# Fitting a minibinder to a helical patch on an ArsR family regulator

A glutamate stood out on this target, a bacterial ArsR family transcriptional regulator. Lying beside a mostly hydrophobic stretch of helix, it offered both its charge and its backbone to the starting design, an 80-residue helical minibinder.

Target sequence: MRPLTDEQLINPILNCNSKIDILRVLVRAEEPLTGRRIALLGGISGRSCQLSLQALTEAGILIRKVVGRAHTYTLNRDHRLVREVVIPLFQTEDALVS

Starting binder: HHESEERKRLIAAKKAIARGLLYEMGGLLLTSPKANKEMRERFQSLADALINAKNDPNVTVEELDPIIASFEENIAILKA

The predicted pose of the binder on its target:
């Protein structure tokens, strides 16, 4: 099997940056957030944020719920990668900053 | 004064390097098919070590370099 193309590798890295910002926001959030609010808090363009939210939801990392006409997002805290990588990463980040 | 200031700058630089490697390893653990439970446990141990280093006003380069090396070793495996 051939490796991913440069564009495919570059796209995951760019999405990883937006994904990292989204995950940071959601680890710190005390309530479900809309995509618009996540983009604002993370300093992410609306389009990049929407693409990353879709990818993270499809991977099972986030839970999307419909509230009225809006989608809200939370971390799927039962997911192994969320417990073992995502939460520890950003809890460590917070400990290093404080 | 100069010696202490240069040491502080080197320690700060090593901490910044380790922080960047934390993000790189974390990202690879989310995406790499080579990621496994042992590597996720190692990630958590390295993260804890970095917190302990941050909280230690007397941390040395000799204490930071093994942390950096372990991050780099695991990153290489995850990328291979």
């Amino acid at each position: 099997m051939r490796p991913l193309t440069d564009e495919q590798l570059i796209n995951p890295i760019l999405n990883c940056n937006s994904k990292i910002d989204i995950l940071r926001v959601l680890v710190r959030a005390e309530e479900p957030l809309t995509g618009r609010r996540i983009a604002l808090l993370g300093g992410i363009s609306g389009r990049s944020c929407q693409l990353s939210l879709q990818a993270l939801t499809e991977a099972g990392i986030l839970i999307r719920k419909v509230v009225g006409r809006a989608h809200t997002y939370t971390l799927n805290r039962d997911h192994r990668l969320v417990r073992e990588v995502v939460i520890p990463l950003f809890q460590t980040e917070d400990a290093l900053v404080s | 004064h100069h010696e202490s200031e240069e040491r502080k700058r080197l320690i700060a630089a090593k901490k910044a390097i380790a922080r960047g490697l934390l993000y790189e390893m974390g990202g690879l653990l989310l995406t790499s098919p080579k990621a496994n439970k042992e590597m996720r446990e190692r990630f958590q141990s390295l993260a804890d070590a970095l917190i302990n280093a941050k909280n230690d006003p007397n941390v040395t380069v000799e204490e930071l370099d093994p942390i950096i090396a372990s991050f780099e070793e695991n990153i290489a495996i995850l990328k291979a």

All structures were computed, and each effect came from comparing predicted interfaces, with nothing measured. Every mutation was in the binder, and each step was judged against the current lead, initially the starting design.

## Both faces of the helix pair

Step 1, p.Gln44Glu with p.Ile51Phe, gave a large predicted loss. No reliable binding mode emerged. Gln44 had hydrogen-bonded to the backbone of that target glutamate, Glu84, and a glutamate replacement would lack the donor and bring like charges together. Phenylalanine may also have crowded target Thr92 and Ala95, where Ile51 had rested.

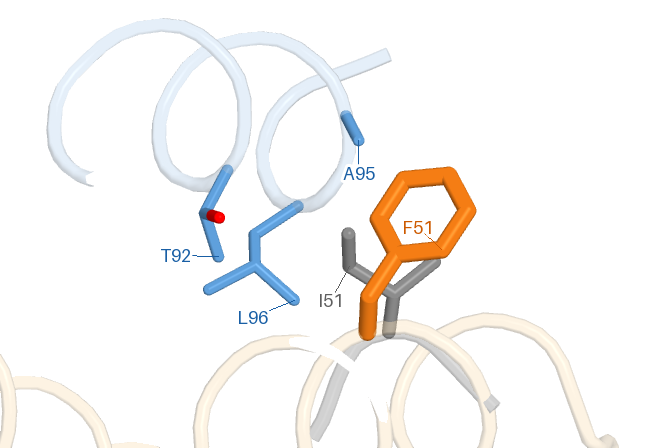
p.Ile51Phe overlaid on the earlier pose near target Thr92, Ala95 and Leu96, with the old side chain gray, the new one orange and target residues blue. Dashes in these pictures mark polar contacts in a single prediction; the text goes by what most predictions agree on, which may be fewer bonds.

Step 2, p.Tyr23Phe with p.Leu30Phe, scored below the current lead. Without its hydroxyl, residue 23 lost the hydrogen bond to target Glu93, and it traded target Ile20 for Phe90. Phe30 kept leucine's contacts with target Leu81, Val85 and Val86 and reached Ile10, Ile13 and Leu14. Binder Arg19 gained a salt bridge to Glu93 but neared target Arg24, and Gln44 lost its backbone bond. The extra hydrophobic contact apparently did not make up for the polar changes.

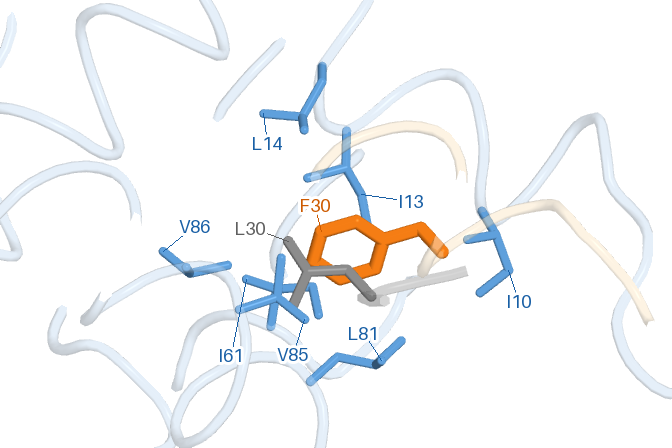
p.Leu30Phe among target Ile10, Ile13, Leu14, Leu81, Val85 and Val86.

In step 3, p.Leu22Ile with p.Lys54Met, predicted binding was weaker. Ile22 still met target Leu89 but no longer Thr92. Met54 stayed against target Leu96 but could not reproduce lysine's hydrogen bond to the Ser98 backbone. Binder Leu50 also lost Leu96, suggesting a looser fit at that end.

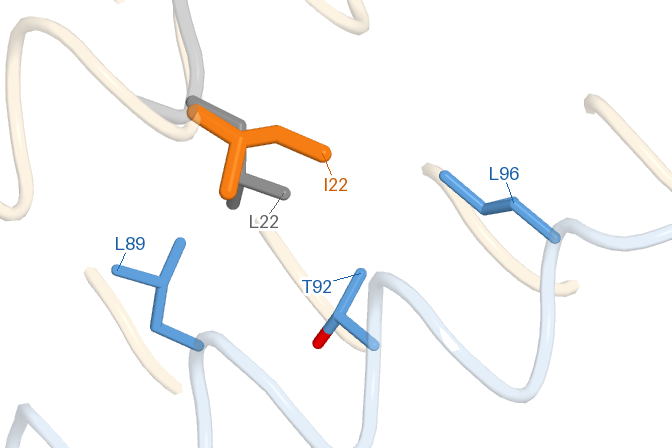
p.Leu22Ile near target Leu89, Thr92 and Leu96, with the old binder overlaid on the new pose.

## The hydrophobic middle and its edges

Step 4, p.Gly26Ser with p.Leu30Lys, scored far below the current lead. The complex could not be modelled with confidence. Gly26 had only grazed target Val85, whereas Leu30 had nestled against Leu81, Val85 and Val86, where burying a charge would probably be costly.

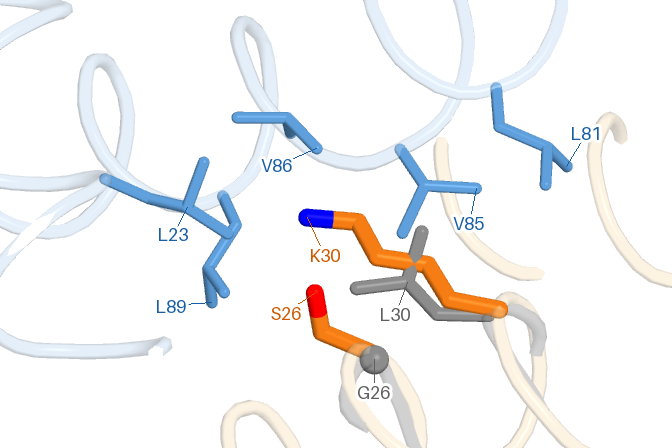
p.Leu30Lys and p.Gly26Ser overlaid on the earlier pose near target Leu81, Val85, Val86 and Leu89.

Step 5, p.Gly26Ala with p.Ile51Val, brought a predicted gain and became the current lead. The new methyl at 26 reached target Leu89, and alanine generally steadies a helix better than glycine. Val51 kept target Ala95 and exchanged Thr92 for Leu96, while binder Leu22 also let go of Thr92. Either mutation could have supplied the gain.

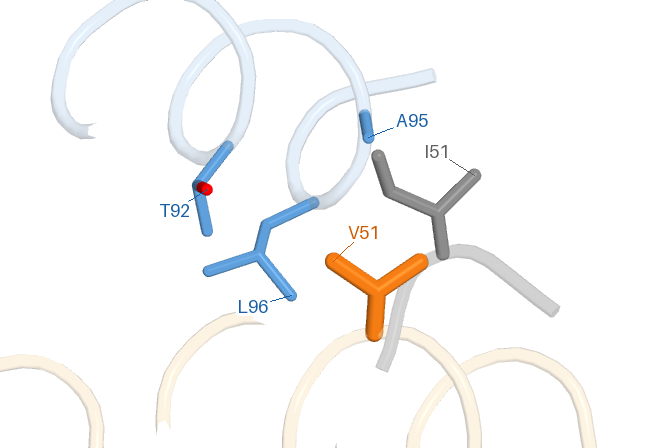
p.Ile51Val beside target Thr92, Ala95 and Leu96.

With p.Phe43Tyr and p.Lys54Glu in step 6, predicted binding was much weaker. The binder's placement became uncertain. Phe43 had lain on target Val85 and Leu89, a greasy spot for a hydroxyl. Glu54 could not donate to the Ser98 backbone and might have been repelled by the nearby end of the target chain.

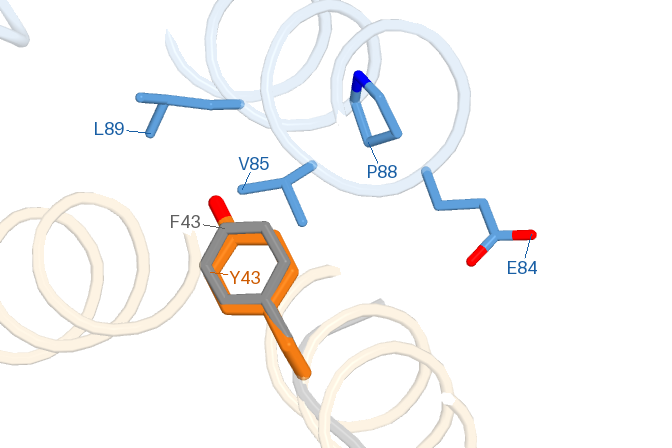
p.Phe43Tyr overlaid on the earlier pose near target Glu84, Val85, Pro88 and Leu89.

Step 7 paired p.Leu30Lys with p.Arg40His, for a large predicted loss. No dependable complex resulted. Arg40, despite the like charge of target Arg80, had formed a salt bridge with Glu84 and lain along Leu81 and Val85. Shorter, mostly neutral histidine would hardly replace it, though Lys30 alone might explain the loss.

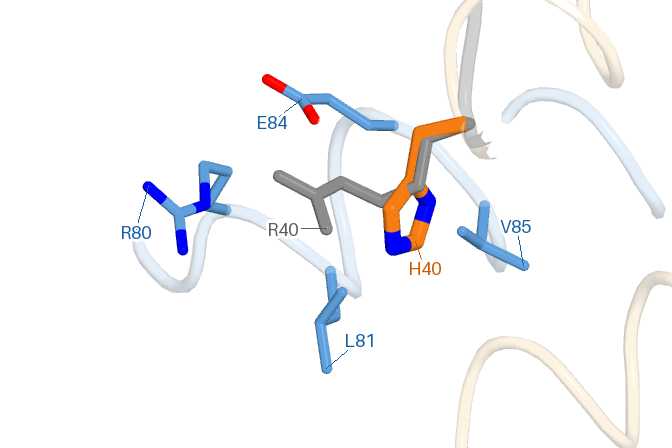
p.Arg40His overlaid on the earlier pose near target Arg80, Leu81, Glu84 and Val85.

## The periphery

Step 8, p.Ala35Gly with p.Asp48Lys, scored above the current lead and replaced it, with Ala26 and Val51 retained. Neither position, one in a loop and one in the second helix, touched the target steadily before or after. Binder Leu22 regained target Thr92, but the contacts do not show why these mutations helped.

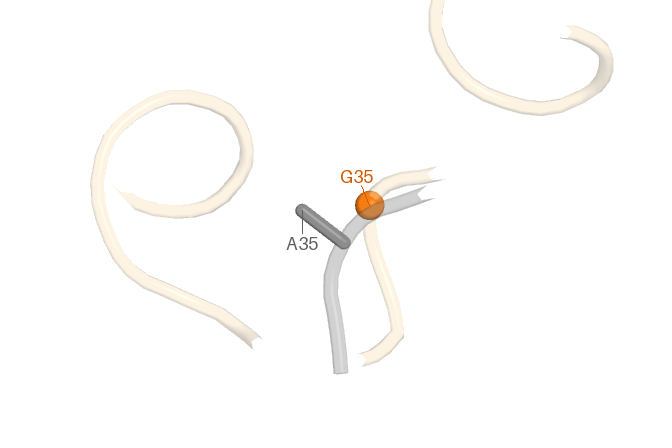
p.Ala35Gly, with no target residue close enough to draw.

Step 9, p.Lys54Ala with p.Lys79Glu, left predicted binding about the same, and the current lead stayed. Ala54 lost the bond to target Ser98 and merely brushed Leu96, while residue 79 remained out of contact. Binder Asn55 picked up hydrogen bonds to the target backbone at Ala95 and Val97, and Val51 reached Thr92, possibly compensating.

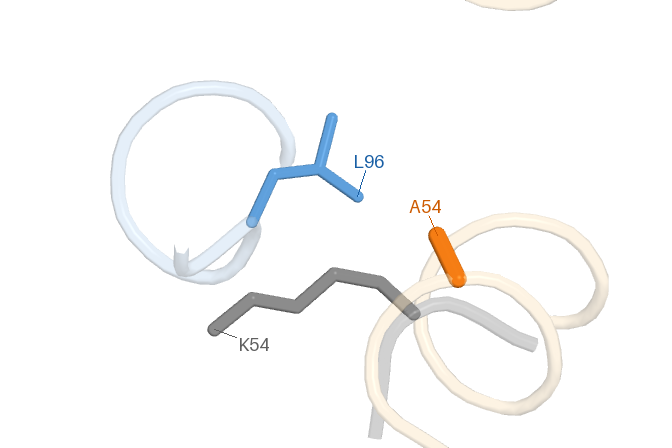
p.Lys54Ala beside target Leu96, with the old binder overlaid on the new pose.

## Around target Leu89 and Thr92

Step 10, p.Tyr23Lys with p.Gln44Glu, scored far below the current lead. No trustworthy arrangement was found. Lysine might pair with target Glu93, but would poorly replace the ring that covered Ile20 and Leu89. Glu44 again removed the donor for the Glu84 backbone.

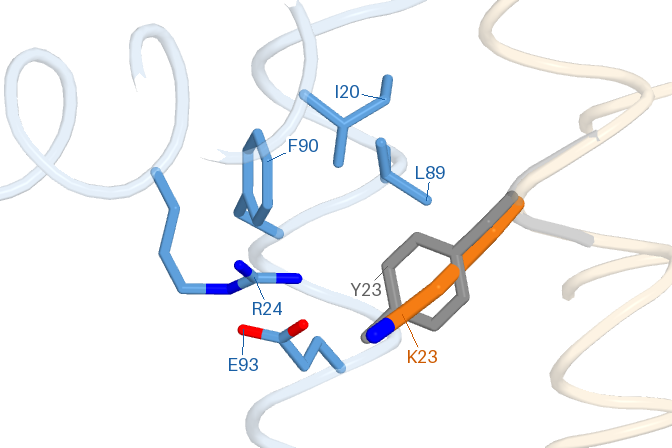
p.Tyr23Lys overlaid on the earlier pose near target Ile20, Arg24, Leu89 and Glu93.

A large predicted loss followed p.Ala47Phe with p.Leu50Glu in step 11. The model could not settle on a complex. Ala47 had sat against target Thr92, probably with no room for a ring, and Glu50 put a charge where leucine had met target Leu96.

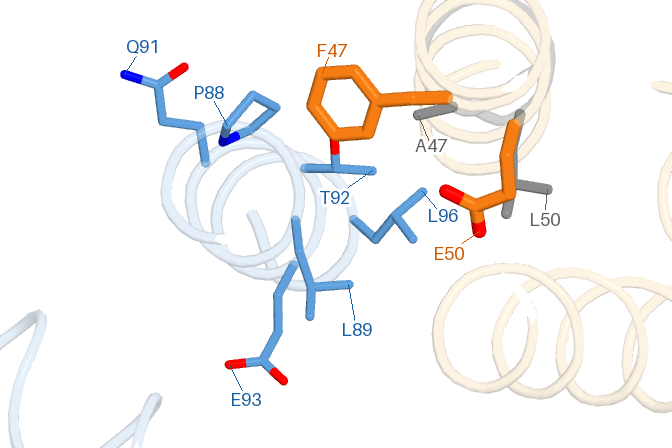
p.Ala47Phe and p.Leu50Glu overlaid on the earlier pose near target Pro88, Leu89, Thr92 and Leu96.

Step 12, p.Ala26Ile with p.Leu50Val, made predicted binding much weaker. Docking was unreliable although both positions stayed hydrophobic. Isoleucine may have overfilled the gap beside target Leu89, valine may have fallen short of Leu96, and both are β-branched, which suits helices less well.

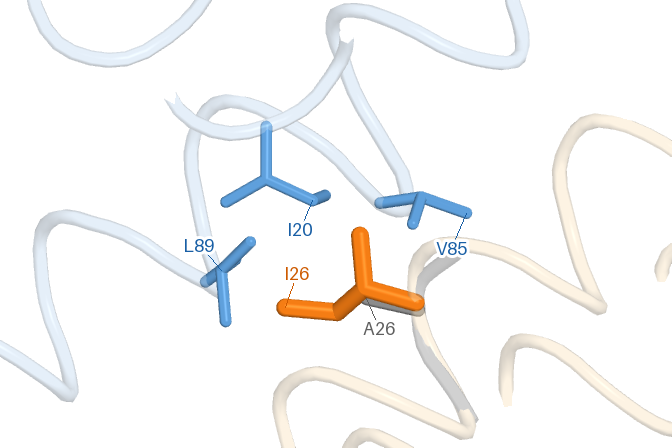
p.Ala26Ile overlaid on the earlier pose near target Ile20, Val85 and Leu89.

Step 13, p.Ile17Val with p.Leu22Gln, also scored far below the current lead. It yielded no convincing complex. Ile17 had made no steady target contact, so the likelier cause was a polar amide replacing Leu22 against target Leu89 and Thr92.

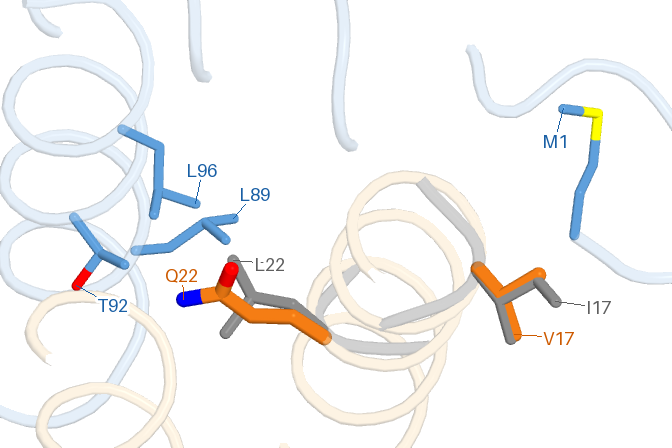
p.Leu22Gln and p.Ile17Val overlaid on the earlier pose near target Met1, Leu89, Thr92 and Leu96.

## The target Val85 and Leu96 ends

In step 14, p.Glu24Leu with p.Leu30Tyr produced a large predicted loss. The binding geometry was left in doubt. Glu24 had no steady target partner, while tyrosine brought bulk and a hydroxyl to leucine's place on target Leu81, Val85 and Val86. Since the Phe30 design had still docked, polarity may have mattered more than size.

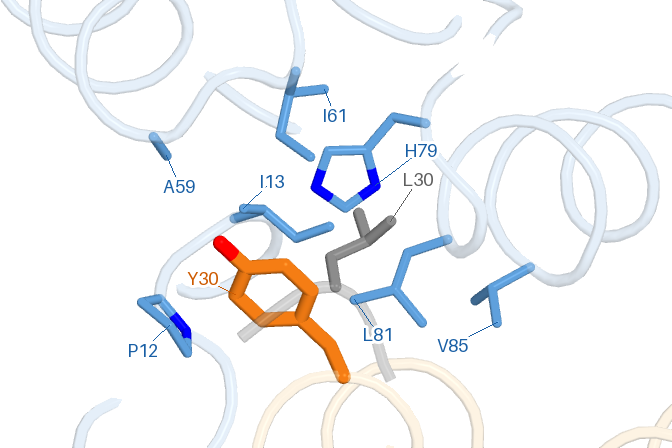
p.Leu30Tyr with target Ile13, Ile61, His79, Leu81 and Val85.

Predicted binding was weaker in step 15, with p.Glu24Trp and p.Leu29Met. Trp24 only skimmed target Pro12, Met29 kept leucine's contact with Val85, and binder Arg40 added target Leu81. These contacts do not explain the loss.

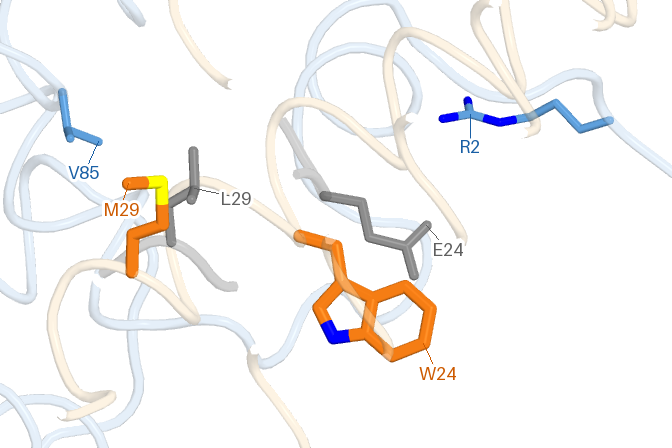
p.Leu29Met and p.Glu24Trp with target Arg2 and Val85.

Step 16, p.Glu24Asp with p.Leu50Arg, scored far below the current lead. The binder had no well-defined position. The change at 24 was conservative and involved no steady contact, which pointed to Arg50. Like Glu50, it replaced the hydrophobic partner of target Leu96 with a charge.

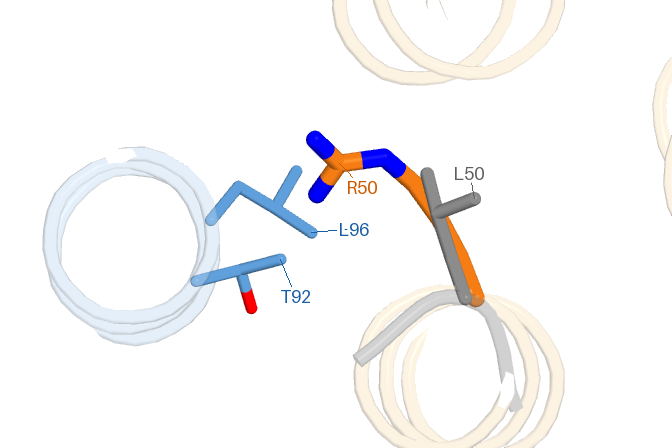
p.Leu50Arg overlaid on the earlier pose near target Thr92 and Leu96.

Step 17 combined p.Leu30Lys with p.Lys54Glu, and the predicted loss was large. Again no credible complex formed. The pair put a charge against target Leu81, Val85 and Val86 and removed the donor to Ser98. Each mutation had already appeared in large predicted losses, though never alone.

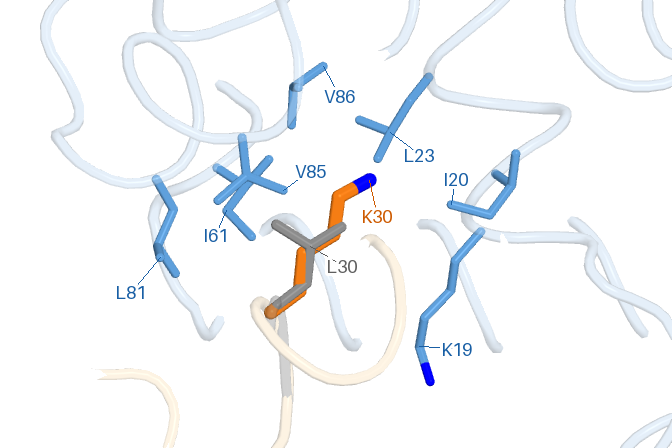
p.Leu30Lys overlaid on the earlier pose near target Lys19, Leu23, Leu81, Val85 and Val86.

## The whole interface

The best design came from step 8 and carried p.Gly26Ala, p.Ala35Gly, p.Asp48Lys and p.Ile51Val. Its interface was confidently modelled, and its predicted binding was much stronger than the starting design's.

Final binder: HHESEERKRLIAAKKAIARGLLYEMAGLLLTSPKGNKEMRERFQSLAKALVNAKNDPNVTVEELDPIIASFEENIAILKA

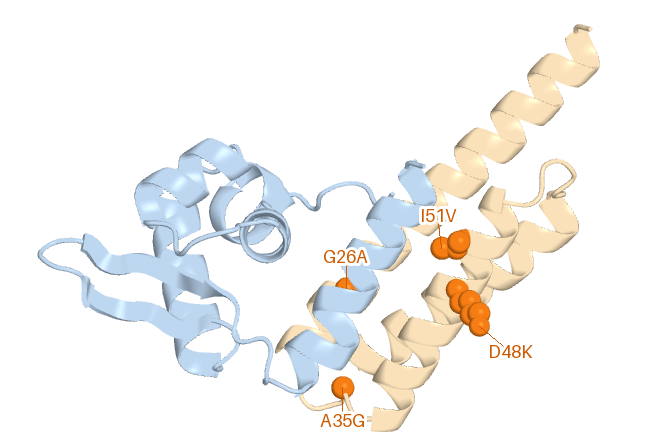
The final complex, with the target pale blue, the binder pale orange and side chains that differ from the start as orange spheres.

The predictions favored close-fitting hydrophobic cover along the target helix: binder Leu29 and Leu30 at the Val85 end, Leu22 and Phe43 around Leu89, and Leu50 and Val51 at Leu96. Small side chains suited the close approaches, with alanine at binder positions 26 and 47. Around that core, they favored keeping binder Tyr23 for target Glu93, and Arg40 and Gln44 for the charge and backbone of Glu84. Binder Lys54 appeared replaceable by alanine when a neighbor took up backbone bonding.

Because mutations always came in pairs, the individual lessons remain inferences. The predictions argued against charged or polar groups at binder positions 22, 30, 43 and 50, extra bulk at 26, 30, 47 and 51, and glutamate at 44 or 54.